Designing an antibody Fv against the bacterial UPF0213 protein EH105704_02_02120

The site on the bacterial UPF0213 protein EH105704_02_02120 mixes charged side chains with aliphatic and aromatic ones, across helices and neighboring strands. Covering nonpolar surface generally pays, but stripping water from a charge is costly, and an antibody here has to manage both. All structures in this account are computed, so every effect on binding is a prediction rather than a measurement.

Target sequence: MNCWFLYLIRTADNRLYTGITTDTQRRLLQHQAGKGARALRGKGELTMVFTEKIGERSLALRIEYRIKQLPKQEKERLVAGEVALTDLFADLPAPAIRND

Starting Fv: VH: QVQLVQSGAEVKKPGSSVKVSCKASGGISDNLVIHWVRQAPGQGLEWMGEILVDQGTADYNQRFKGRVTITADESTSTAYMELSSLRSEDTAVYYCARDLPPSPVLTMAIWGQGTLVTVSS VL: DIVMTQTPLSLSVTPGQPASISCRSSQSLDVKIFGPFLHWYLQKPGQSPQLLIYEASNRFSGVPDRFSGSGSGTDFTLKISRVEAEDVGVYYCMQNPYSPHTFGQGTKLEIK

Backbone model:
Amino acid sequence: MNCWFLYLIRTADNRLYTGITTDTQRRLLQHQAGKGARALRGKGELTMVFTEKIGERSLALRIEYRIKQLPKQEKERLVAGEVALTDLFADLPAPAIRND
Amino acid sequence: QVQLVQSGAEVKKPGSSVKVSCKASGGISDNLVIHWVRQAPGQGLEWMGEILVDQGTADYNQRFKGRVTITADESTSTAYMELSSLRSEDTAVYYCARDLPPSPVLTMAIWGQGTLVTVSS
Amino acid sequence: DIVMTQTPLSLSVTPGQPASISCRSSQSLDVKIFGPFLHWYLQKPGQSPQLLIYEASNRFSGVPDRFSGSGSGTDFTLKISRVEAEDVGVYYCMQNPYSPHTFGQGTKLEIK
Repeated sequence: MNCWFLYLIRTADNRLYTGITTDTQRRLLQHQAGKGARALRGKGELTMVFTEKIGERSLALRIEYRIKQLPKQEKERLVAGEVALTDLFADLPAPAIRND
Repeated sequence: QVQLVQSGAEVKKPGSSVKVSCKASGGISDNLVIHWVRQAPGQGLEWMGEILVDQGTADYNQRFKGRVTITADESTSTAYMELSSLRSEDTAVYYCARDLPPSPVLTMAIWGQGTLVTVSS
Repeated sequence: DIVMTQTPLSLSVTPGQPASISCRSSQSLDVKIFGPFLHWYLQKPGQSPQLLIYEASNRFSGVPDRFSGSGSGTDFTLKISRVEAEDVGVYYCMQNPYSPHTFGQGTKLEIK
């Protein structure tokens, strides 16, 4: 069972892209090589500026959707550490330990 | 109009493999999840696994992990389910189903027509 | 694996009368601020399943308002206020916050 992470990537033109993955390093390399999201192709150097462990894929997908809907300013607060992901979703579950 | 069209019925011998295709009309979007669900004659629905198409990452019901492989080809908007070491109890209709955004809220909202796989000696 | 238990397994209803189907999960399906990860499907005779209710209480597009869902935690209910002939088929609940996703055994609805 893979553990899913939420991440934010900053593009060279200072935009933020929200995604989920089981391996943040692998996913960044995929995006940089132009083999990931279309929105990130041709955007120059990509920097992973936020990661957080979520757990189950279904929950990660729901969180990704909610984060994608946020204004950039709120995403910047998350990147800057001014708010925690839990502050944005006050009832985020603890990571599952034994829930096959 | 969003549709899933599956490959045709198959008759297989025990010990062989089957690969069922599922083509999504309207292309594949970010975070598209395609599921595979089977139904033996007169029985209920059984989730076999799913794939997050743009990442190629599959998740399997452990009951099938050793025998099922789920893949996708983003360029053709097609998902595949391959079941190996077939037995007579694998005789079933195999469905693909997809989420509508946002996943997983509108889960398995669109279903293919089903593919009958018959395993007989 | 999360066990989904439906009751009754079979239901025979006079047209125009209400019907009620229960679904119980072996673990809570509530996930923080998100709605319960419990969904209802109908499989009409000879057809593929179709989504009726998502997240316990929300009707999918095109589903008549005589269908309603309720519940939270481990106990969920699907109700049909006035059963019509087109409602015949097998009803399944399904959970998806946990892998593997699991269906109830199904409830066959027939017209009496």

Numbering runs sequentially along each chain, without an antibody scheme. Binder residues are marked VH or VL, and each design is made from and compared with the incumbent, the best design so far.

The first design changes V to I at position 31 of VL, in CDR-L1, where valine rests against target L59. The replacement is predicted to be harmless but no help, and valine stays. Isoleucine touches the same leucine, so its extra carbon seems to add little.

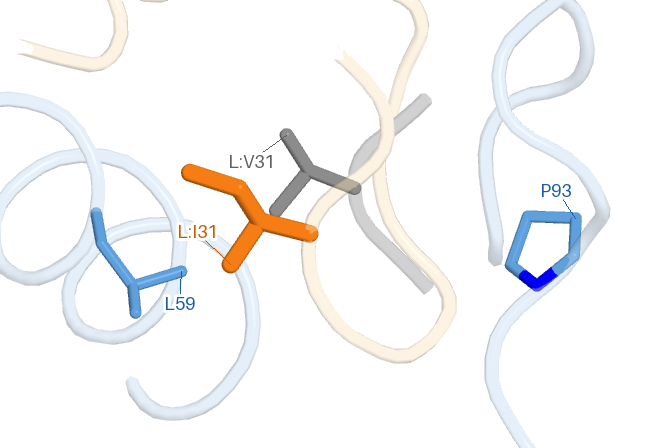
V to I at VL position 31 near target L59 and P93, with the old side chain gray, the new one orange and target residues blue. These views use one predicted model apiece and draw its polar contacts as dashes; the text follows the consensus of the predictions, so the two can differ.

In CDR-H1, the next design changes V to H at position 33 of VH. This valine has no consistent contact with the target. The calculation strongly disfavors histidine, and it is dropped. No reliable bound arrangement emerges, so it is only a guess that a larger, polar ring fits poorly here.

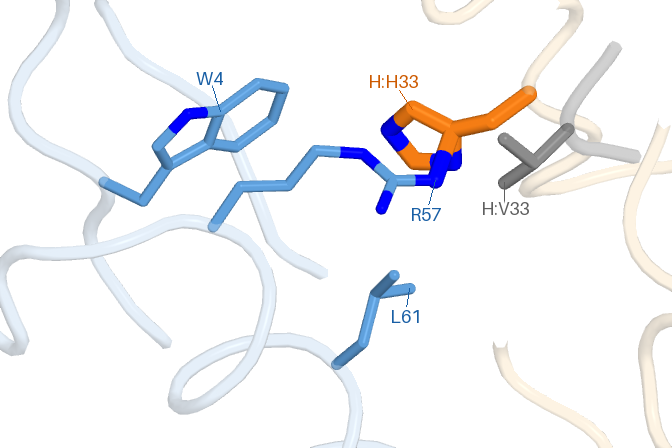
V to H at VH position 33, with target W4, R57 and L61.

Another design changes L to F at position 52 of VH, in CDR-H2, where leucine lies against W4 on a target strand. It is predicted to bind far worse, so leucine remains. The complex cannot be modeled with confidence. Pairing two aromatic rings may sound attractive, but rigid phenylalanine may not fit the space that leucine occupies.

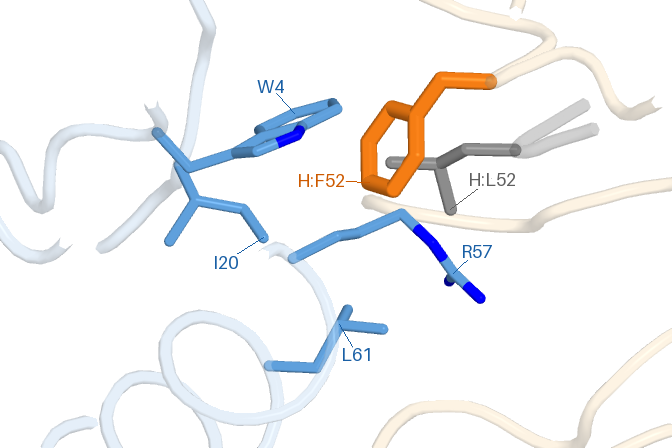
L to F at VH position 52, with target W4, I20, R57 and L61.

Also in CDR-H2 comes E to M at position 50 of VH. The glutamate lies against target R57 and forms a salt bridge with it. This replacement is predicted to be harmful and is set aside. Its contacts are uncertain, but methionine cannot balance the arginine's charge, which is a likely cost.

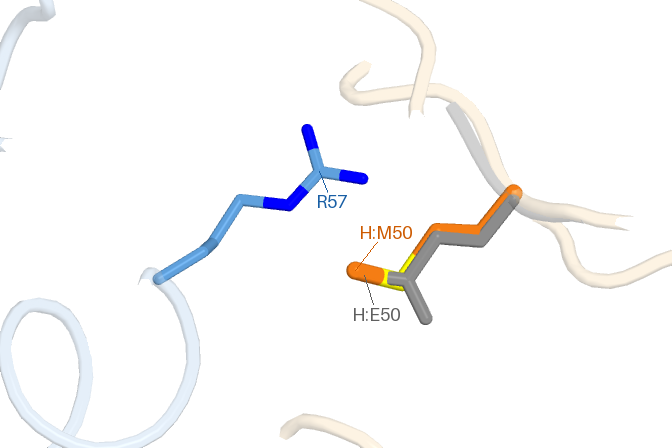
E to M at VH position 50 beside target R57, with the variant overlaid on the earlier design's pose.

In CDR-H3, a design changes L to F at position 106 of VH, where leucine has no steady partner on the target. The calculation favors it, and it becomes the incumbent. Phenylalanine meets target L61, R62 and Y65, probably because its broad ring reaches helical surface that leucine leaves uncovered. Nearby, VH P104 leaves target S58 and R62 for Y65, which VH P102 gives up, while VH D30 gains a hydrogen bond to target Y17.

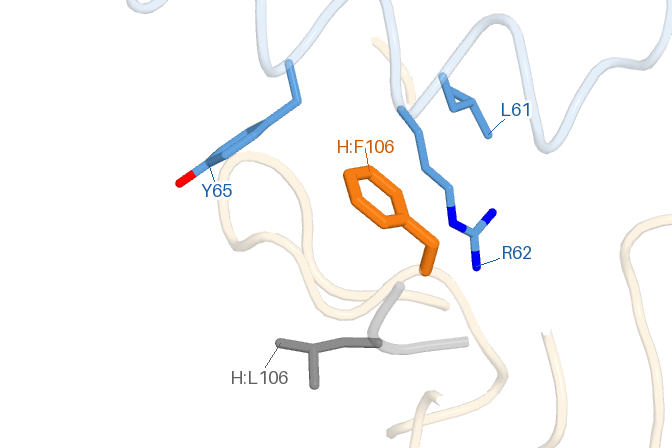
L to F at VH position 106 beside target L61, R62 and Y65, with the old binder overlaid on the new pose.

The following design changes E to W at position 50 of VH, exchanging the salt-bridge partner of target R57 for a large ring. Predicted binding is much worse, and glutamate is retained. There is no trustworthy model of the contacts, but tryptophan may add crowding to the loss of charge.

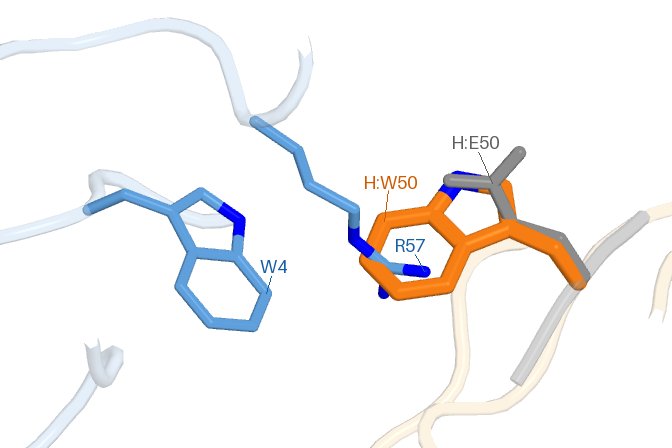
E to W at VH position 50 beside target W4 and R57, with the variant overlaid on the earlier design's pose.

Next is T to V at position 57 of VH, a CDR-H2 residue that touches target W4. The replacement is predicted to be helpful and is carried forward. Valine keeps that contact, although the hydrogen bond from VH D30 to target Y17 disappears. The contacts alone do not explain the gain. Valine has nearly the shape of threonine with a methyl in place of the hydroxyl, which plausibly suits the tryptophan ring better.

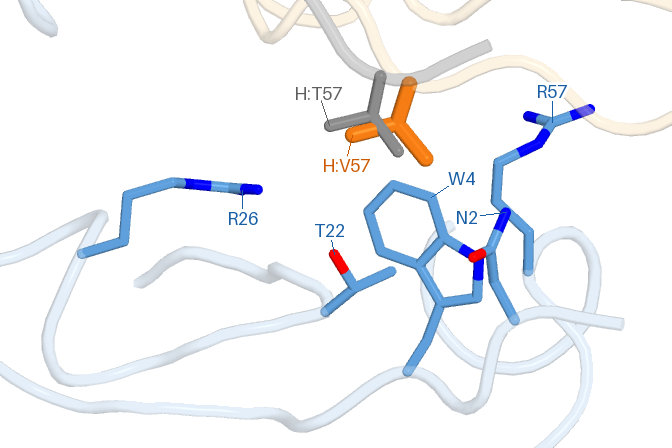
T to V at VH position 57, with target N2, W4, T22, R26 and R57.

In CDR-L3, a design changes N to E at position 96 of VL. Asparagine hydrogen-bonds to target R62 and, through its backbone, to target S58. This design is predicted to bind better and takes over as incumbent. Glutamate preserves the backbone bond, adds packing and a further hydrogen bond with S58, and forms a salt bridge with R62. VL F37 also reaches target S58. Giving the arginine a charged partner in place of a neutral one is a likely source of the gain.

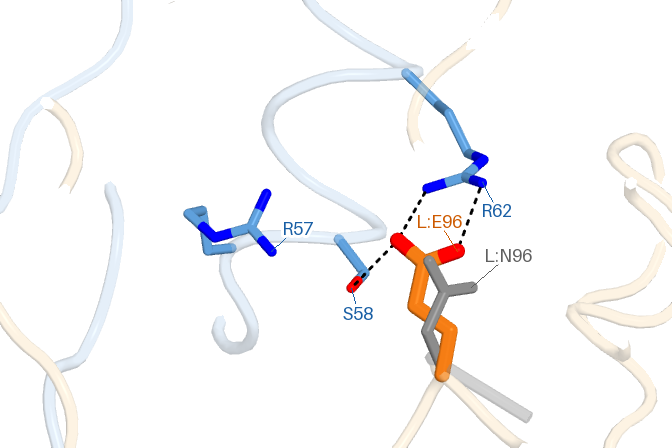
N to E at VL position 96, with target R57, S58 and R62.

Back in CDR-L1, the replacement is K to N at position 32 of VL, where lysine lies against target D91. The calculation shows no clear preference, so lysine stays. Asparagine touches target L59 instead, and VL F34 picks up target F89. The gains and the loss may simply cancel.

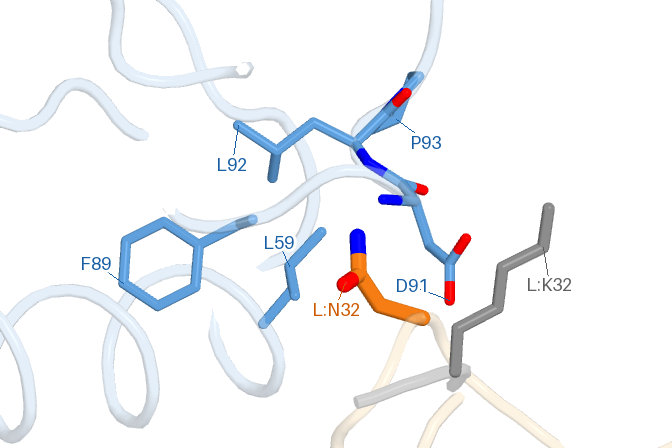
K to N at VL position 32, with target L59, F89, D91, L92 and P93.

A further design changes P to R at position 97 of VL, in CDR-L3, where proline only grazes target E56. Predicted binding is about the same, and the incumbent stands. Arginine reaches target P93, and VH D59 gains packing and hydrogen bonds with target N2, but VL E96 loses a hydrogen bond to target S58. New contacts need not bring a net benefit, perhaps because loops can be costly to hold still.

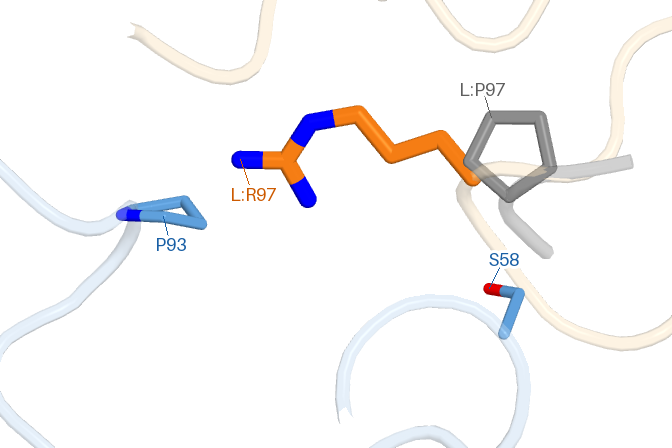
P to R at VL position 97, with target S58 and P93.

Changing E to D at position 96 of VL shortens the acid that engages target S58 and R62. This is predicted to be harmless, without advantage, and glutamate is kept. Aspartate holds the salt bridge and the backbone hydrogen bond, while the other contacts with S58, including that of VL F37, fall away. The charge therefore seems to matter more than the extra contacts with serine.

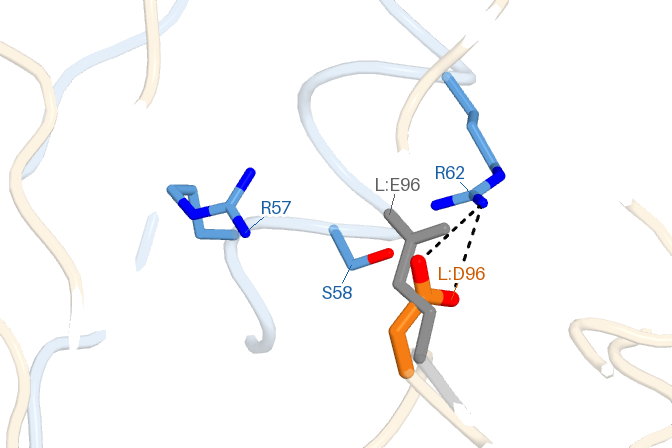
E to D at VL position 96, with target R57, S58 and R62.

The next design changes E to Q at position 50 of VH, putting an amide where the acid pairs with target R57. It is disfavored by the calculation and discarded. Glutamine only brushes the arginine, and VH N31 loses its packing against target L61, though VL K32 gains contact with target P93. Since glutamine is close to glutamate in size, this result, with those for methionine and tryptophan, points to a need for negative charge.

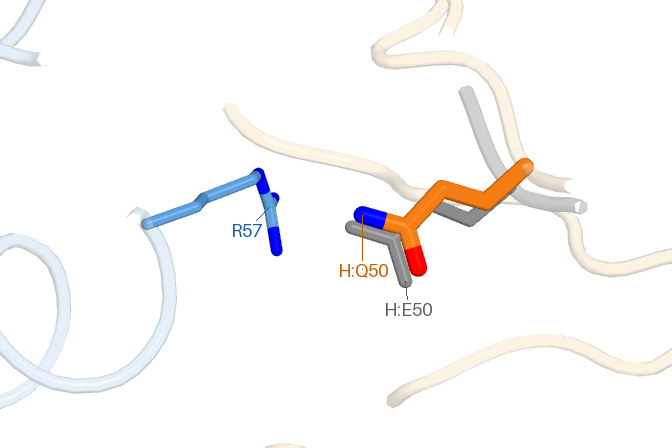
E to Q at VH position 50, with target R57.

Then comes V to S at position 57 of VH, where valine sits against target W4. The design is predicted to bind worse, so valine stays. Serine still touches W4, but the backbone of VH A58 loses a hydrogen bond to target N2. Valine fares better than both threonine and serine, suggesting that this spot prefers a nonpolar group to a hydroxyl.

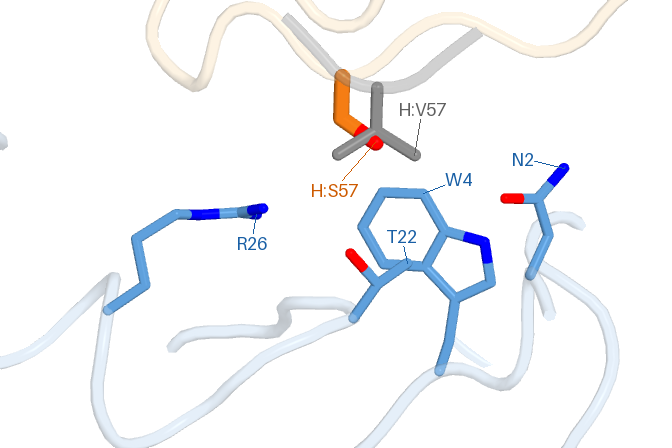
V to S at VH position 57, with target N2, W4, T22 and R26.

In CDR-L1, a design changes I to W at position 33 of VL, where isoleucine contacts target F89 and D91. The calculation favors tryptophan, making this the incumbent. The ring spreads over target I63, L85, T86 and F89. VL V31 now touches target L59 and VL F34 touches F89, while VL K32 lets go of target D91. Fuller coverage of this mostly nonpolar helical patch may account for the gain.

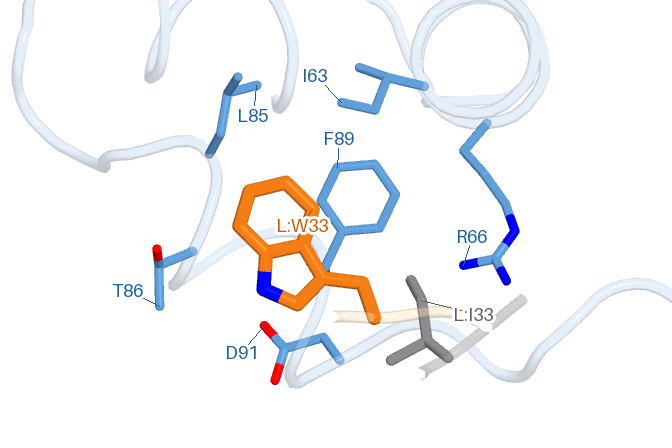
I to W at VL position 33, with target I63, R66, L85, T86, F89 and D91.

Changing W to G at position 33 of VL removes the side chain that covers target I63, L85, T86 and F89. The replacement is predicted to be roughly neutral, and tryptophan is retained. The glycine backbone hydrogen-bonds to target R66 and to the backbone of target D91, and the neighboring contact changes seen with tryptophan reverse. Flexibility may let the loop trade packing for polar bonds, so bulk is apparently only one way to serve this position.

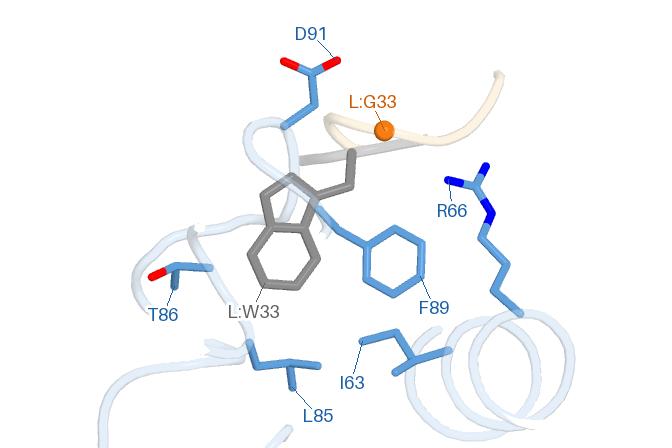
W to G at VL position 33, with target I63, R66, L85, T86, F89 and D91.

The best design overall carries T to V at position 57 and L to F at position 106 of VH, with I to W at position 33 and N to E at position 96 of VL. It is predicted to bind far better than the start, and its interface is modeled with confidence.

Final Fv: VH: QVQLVQSGAEVKKPGSSVKVSCKASGGISDNLVIHWVRQAPGQGLEWMGEILVDQGVADYNQRFKGRVTITADESTSTAYMELSSLRSEDTAVYYCARDLPPSPVFTMAIWGQGTLVTVSS VL: DIVMTQTPLSLSVTPGQPASISCRSSQSLDVKWFGPFLHWYLQKPGQSPQLLIYEASNRFSGVPDRFSGSGSGTDFTLKISRVEAEDVGVYYCMQEPYSPHTFGQGTKLEIK

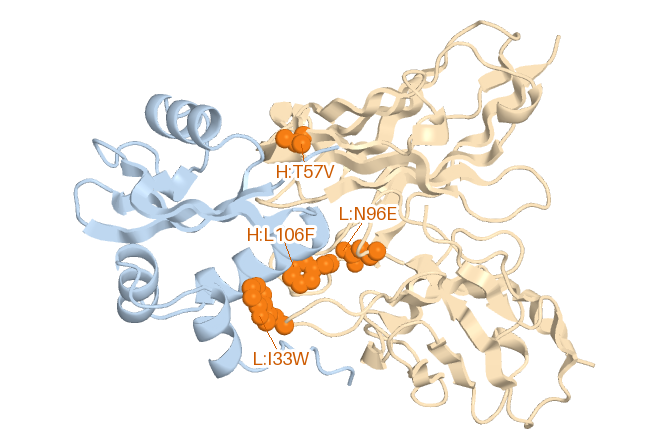
The whole final complex, with the target pale blue, the binder pale orange and the side chains that differ from the start as orange spheres.

For this target, the predictions favor acids facing its helical arginines. Target R57 pairs with VH E50, and target R62 with VL E55 and an acid at VL position 96, where glutamate and aspartate do about equally well. Further hydrogen bonds, from positions not varied here, join VH N31 to target E64 and VH Q55 to target I20 and T21.

Around these polar contacts, the predictions favor well-fitted nonpolar side chains: phenylalanine at VH position 106 against target L61, R62 and Y65, and VH L52 and V57 against target W4. VL position 33 can pack through tryptophan, alongside VL F34, or bond through a glycine backbone. The replacements tried at VL positions 31, 32 and 97 make little predicted difference. The choices to avoid, by the calculation, are an uncharged residue at VH position 50, a small hydroxyl-bearing one at VH position 57, histidine at VH position 33 and phenylalanine at VH position 52.